# Interface mutations in a minibinder against Flavobacterium glutaredoxin

Target, glutaredoxin from Flavobacterium: MNYRILFVCLSLLLSGYVGAQTPVQATPTQPAQEQVIRIYGSADCHYCIDAKAYLDQRKIPYLFFDIDRDPEALREMLAKLKQAGMPTYGIAIPVVEKKGELFMNNIPFEDFLKKLD

Starting design, a 64-residue minibinder: QRVLVIIIGPLTPALRREAEAIRDRVNAHPDYEAPMFFLPYSDDPSGRNGWMLVDIRRRPGAPQ

The target site combines a helix bearing L74, R75, L78 and K82 with loops that include D68 and the stretch from T88 to I91. The binder's first strand runs along this stretch, while its second and third strands lie against the helix. All structures and binding outcomes described here are computed predictions, not measurements.

Each step mutates the best design so far and is compared with it. Target residues are marked as such below, and all others belong to the binder.

## The helix-facing strands and the chain ends

Step 1. Predicted binding to the target under P40E is severely impaired. In the starting design, P40 sits in the second strand and hydrogen-bonds through its backbone to target R75. With glutamate there, the binder has no reliable placement. An acid might seem suited to a nearby arginine, but proline's ring may be holding the backbone in the shape that this bond requires.

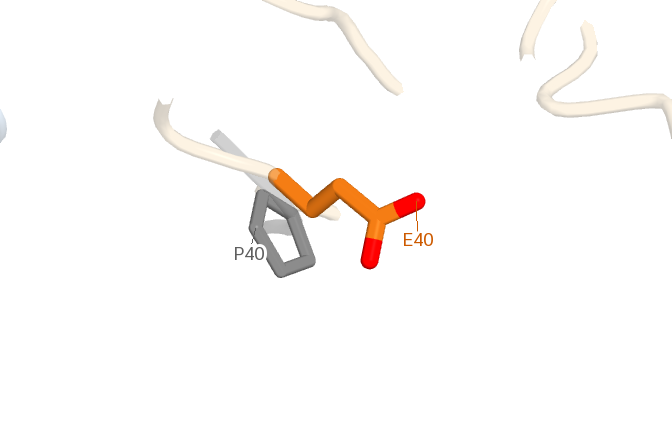
Close-up of P40E, with the old side chain gray and the new one orange; target residues, otherwise blue, are too distant to be drawn. In every panel, a dashed line is a polar contact in that particular model; a bond that most other predictions lack is treated as absent in the text.

Step 2. For R2D+L53V, predicted binding goes down. R2, in the N-terminal loop, forms a salt bridge with target D68, and L53, in the third strand, rests on target L74 and L78. The variant's position is uncertain. Aspartate would put like charges together and valine would shorten a hydrophobic contact, so either mutation could be responsible.

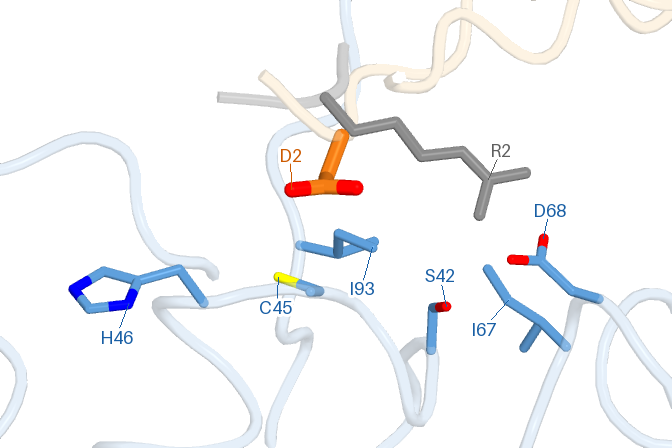
R2D is shown with target residues including H46, I67, D68 and I93.

Step 3. With P63A, the modelled affinity stays about where it was. Neither residue makes a lasting target contact from this position in the C-terminal loop. Elsewhere, Q1 gains a hydrogen bond to the backbone of target N105, V5 meets target Y89, and the I6 backbone bonds to target T88. These additions bring no evident benefit, and the starting design is retained.

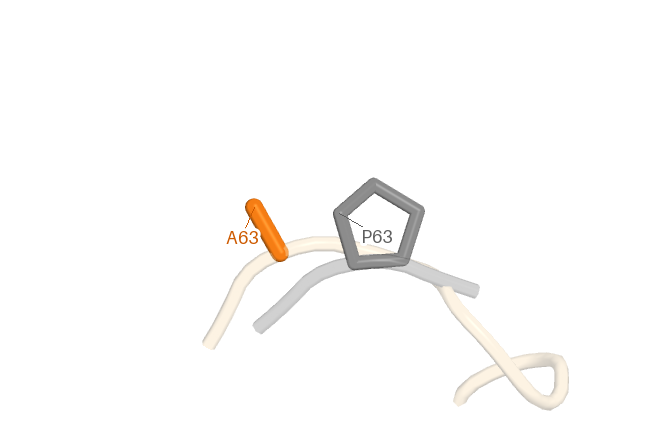
P63A is shown with no target residue near enough to draw.

Step 4. Versus the best design so far, I8E+W51F is predicted to be much the stronger binder. In the first strand, I8 only grazes target T88, whereas E8 lies against target K82 and forms a salt bridge with it. In the third strand, W51 covers target L78 and A79, and the smaller F51 keeps the L78 contact. Y41 no longer packs against target K82.

The Q1 and V5 contacts seen in step 3 also appear, although they gave no advantage there. The new charge pair and a better-fitting ring are both plausible causes, and this step cannot separate them. Both mutations are carried forward.

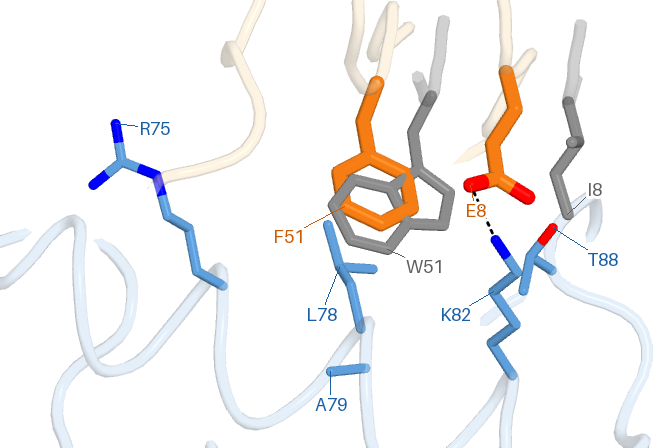
I8E+W51F is shown with target R75, L78, A79, K82 and T88.

Step 5. Carrying L39M, the binder is expected to bind less well than the best design so far. Both side chains reach from the second strand to target L74 and R75, so the contacts do not explain the loss. Branched leucine may fit this surface better than the more flexible methionine.

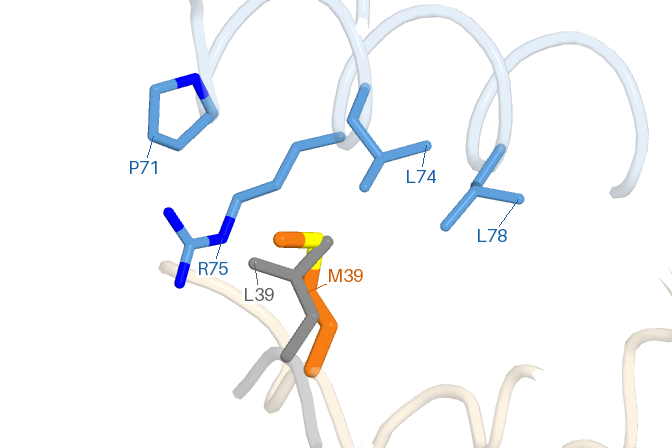
L39M is shown with target P71, L74, R75 and L78.

## The first strand and its surroundings

Step 6. The prediction for V5H+S42Y is greatly impaired binding. Beforehand, first-strand V5 lies against target Y89, and the binder's loop residue S42 just brushes target E72 and R75. The variant adopts no well-defined bound arrangement. Histidine may be too polar for the valine's place, or tyrosine may crowd the target helix.

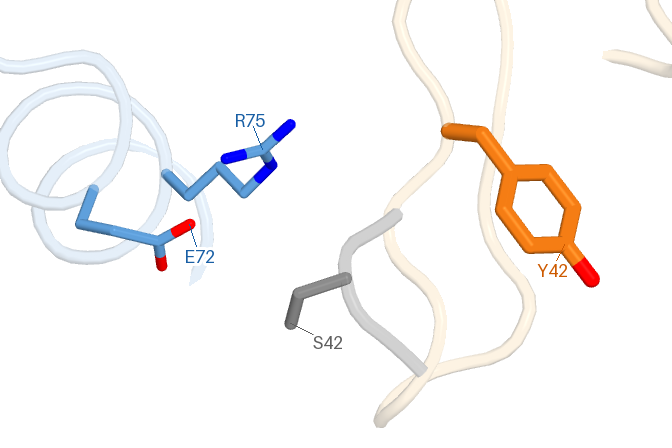
S42Y, overlaid on the earlier design's pose, is shown with target E72 and R75.

Step 7. Under L4D+F37W, computed binding is strongly impaired. L4 pairs its backbone with that of target I91, and second-strand F37 touches target L74. No dependable complex emerges after the mutations. Aspartate is a poor strand former and would bring charge to a hydrophobic area, while tryptophan may be too bulky; their shares in the loss are unknown.

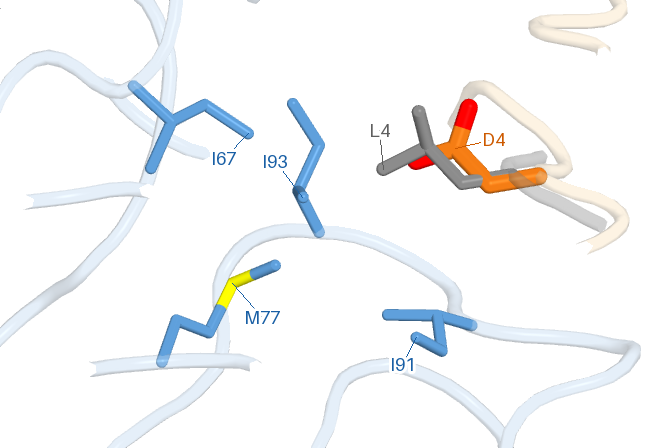
L4D, overlaid on the earlier pose, is shown with target I67, M77, I91 and I93.

Step 8. For R2I, predicted binding goes down sharply. Isoleucine cannot reproduce the arginine's salt bridge with target D68, and the binder can no longer be placed with confidence. Because this mutation stands alone, it suggests that the long, positive side chain anchors this end of the interface.

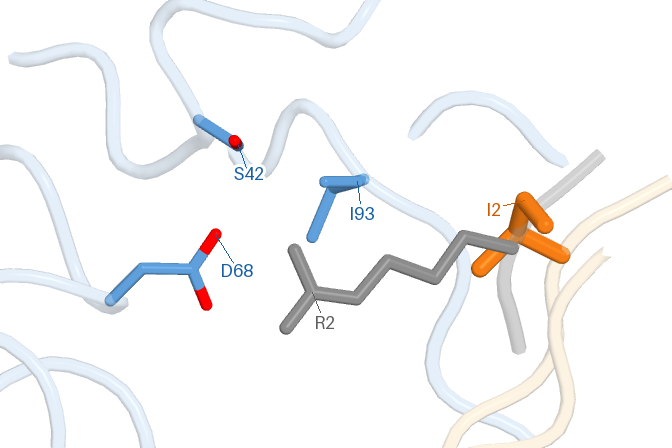
R2I, overlaid on the earlier pose, is shown with target S42, D68 and I93.

Step 9. With V3D+E8K, the modelled affinity falls steeply. In the best design so far, first-strand V3 sits against target G90 and E8 pairs with target K82. The variant's contacts are unresolved. Lysine would turn an attraction into a repulsion, and aspartate would replace a nonpolar contact with a charge, so both may contribute.

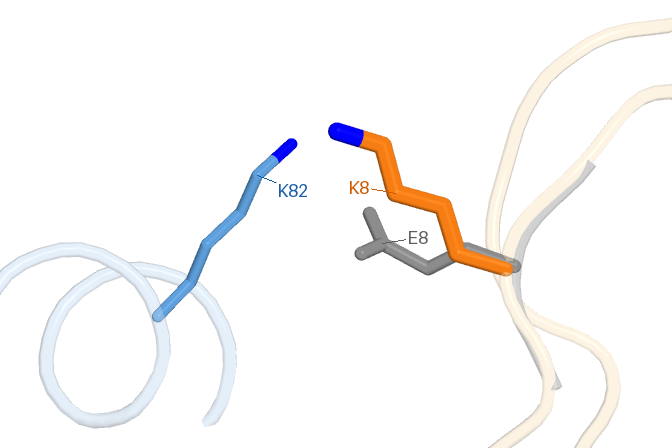
E8K, overlaid on the earlier pose, is shown with target K82.

## The hydrophobic patch and its rim

Step 10. Versus the best design so far, I6K+L39A is predicted to be much the weaker binder. First-strand I6 nestles among target L78, T88 and I91 and shares a backbone hydrogen bond with T88, while L39 covers target L74 and R75. The variant finds no convincing position. Burying lysine in largely nonpolar surroundings is probably costly, and alanine would give up much of the leucine's packing, but neither effect is isolated.

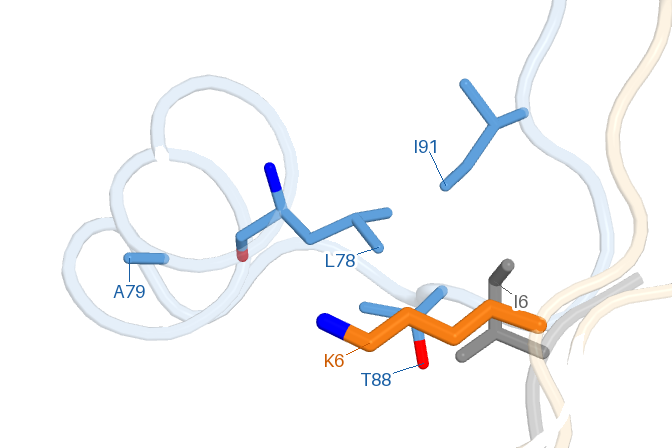
I6K, overlaid on the earlier pose, is shown with target L78, A79, T88 and I91.

Step 11. Carrying F37L+L53W, the binder is expected to bind far less well. F37 and L53 converge on target L74 from the second and third strands, and their replacements leave the binding geometry uncertain. Removing one aromatic ring and adding a larger one nearby preserves hydrophobic character, which suggests that shape also matters here.

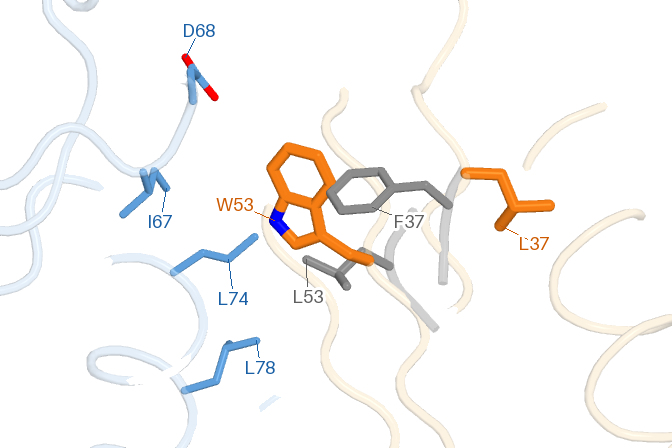
F37L+L53W, overlaid on the earlier pose, is shown with target I67, D68, L74 and L78.

Step 12. The prediction for I6A is greatly improved binding. Alanine gives up the isoleucine's packing against target L78, T88 and I91, but keeps the backbone pairing with target T88 and makes a further hydrogen bond from its backbone to that residue. Binder S42 also settles against target R75.

A smaller side chain may let the strand seat more closely, outweighing the lost hydrophobic contact. I6A is carried forward with I8E+W51F.

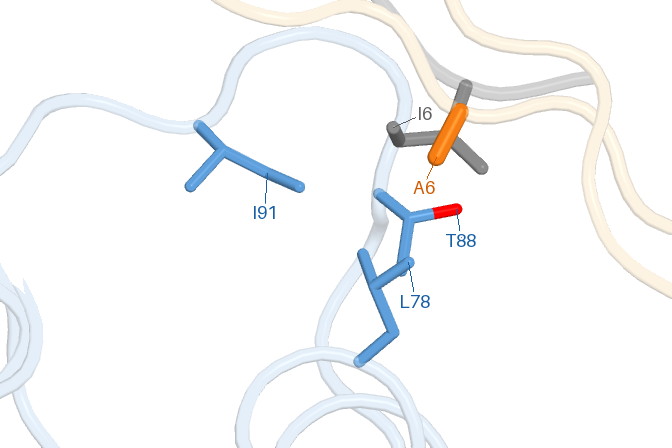
I6A is shown with target L78, T88 and I91.

Step 13. Under R2V+A6S, computed binding is severely impaired. V2 loses the salt bridge to target D68 and makes no persistent contact in its place. S6 retains the alanine's hydrogen bonds and adds packing against target T88. The binder shifts on the target, and Q1 loses its packing against target Y47. These contacts point toward position 2, although this step alone cannot assign the loss.

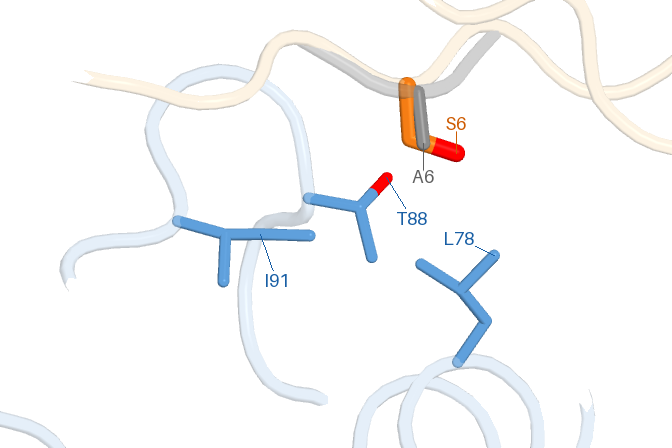
A6S is shown with target L78, T88 and I91.

Step 14. For V3S+P40W, predicted binding drops a long way. Neither the contact of V3 with target G90 nor the backbone bond from P40 to target R75 can be followed in the variant, whose placement is unreliable. Serine offers less nonpolar surface, and tryptophan exchanges proline's rigidity for bulk. Both positions were mutated in earlier unfavorable steps, and either could matter here.

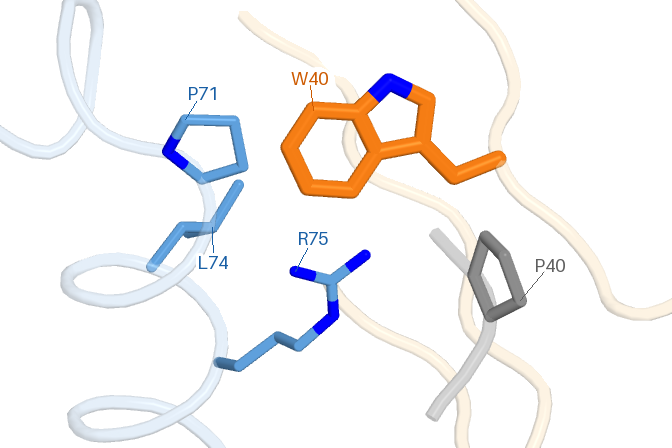
P40W, overlaid on the earlier pose, is shown with target P71, L74 and R75.

Step 15. With F51M, the modelled affinity falls sharply. Methionine touches target L78 just as phenylalanine does, so the contacts leave the result unexplained. A flat, rigid ring may support this part of the interface better than a flexible chain.

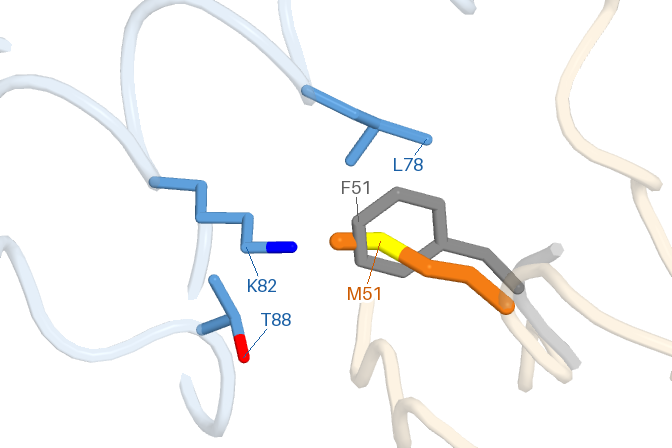
F51M is shown with target L78, K82 and T88.

Step 16. Versus the best design so far, R2V is predicted to be a far weaker binder. The charge that pairs with target D68 is removed, and no clear binding mode remains, as with R2I. R2V alone could therefore account for the loss in step 13, leaving the effect of A6S unknown.

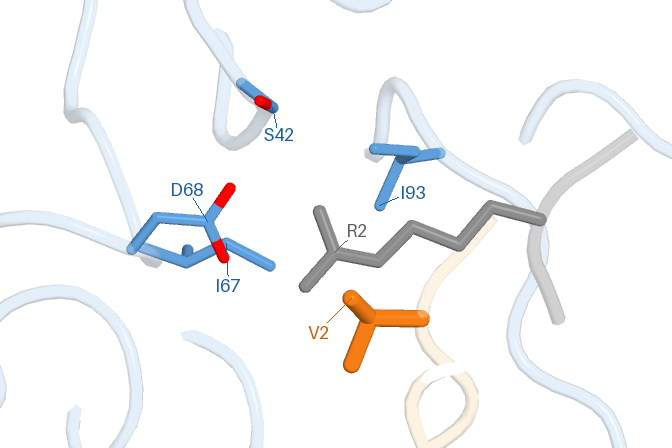
R2V, overlaid on the earlier pose, is shown with target S42, I67, D68 and I93.

## The interface as a whole

The best design overall carries I6A+I8E+W51F. It is predicted to bind far better than the starting design, and its interface is modelled with confidence.

Final sequence: QRVLVAIEGPLTPALRREAEAIRDRVNAHPDYEAPMFFLPYSDDPSGRNGFMLVDIRRRPGAPQ

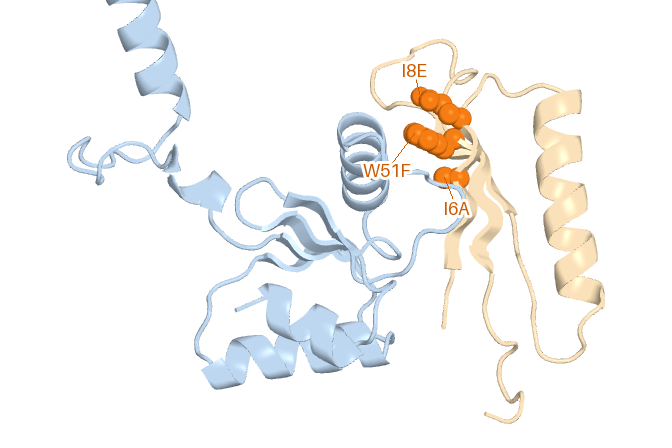
The final complex is shown with the target pale blue, the binder pale orange and the side chains of I6A+I8E+W51F as orange spheres.

The predictions favor a strand that pairs with the target loop through the backbones of positions 4 and 6, with a complementary charge at each end. Arginine at position 2, facing target D68, has the most direct support. Glutamate at position 8 suits target K82, although this position is only mutated alongside others. Between them, small alanine is preferred to isoleucine at position 6, and nonpolar V3, L4 and V5 meet target G90, I91 and Y89, respectively.

Against the target helix, the predictions favor leucine at position 39, proline at 40 and phenylalanine at 51, with F37 and L53 completing the cover over target L74 and L78. They argue against removing the positive charge at position 2, replacing P40, or using methionine at 39 or 51. Less directly, the paired mutations caution against charged residues in the middle of the first strand and larger side chains at positions 37, 42 and 53.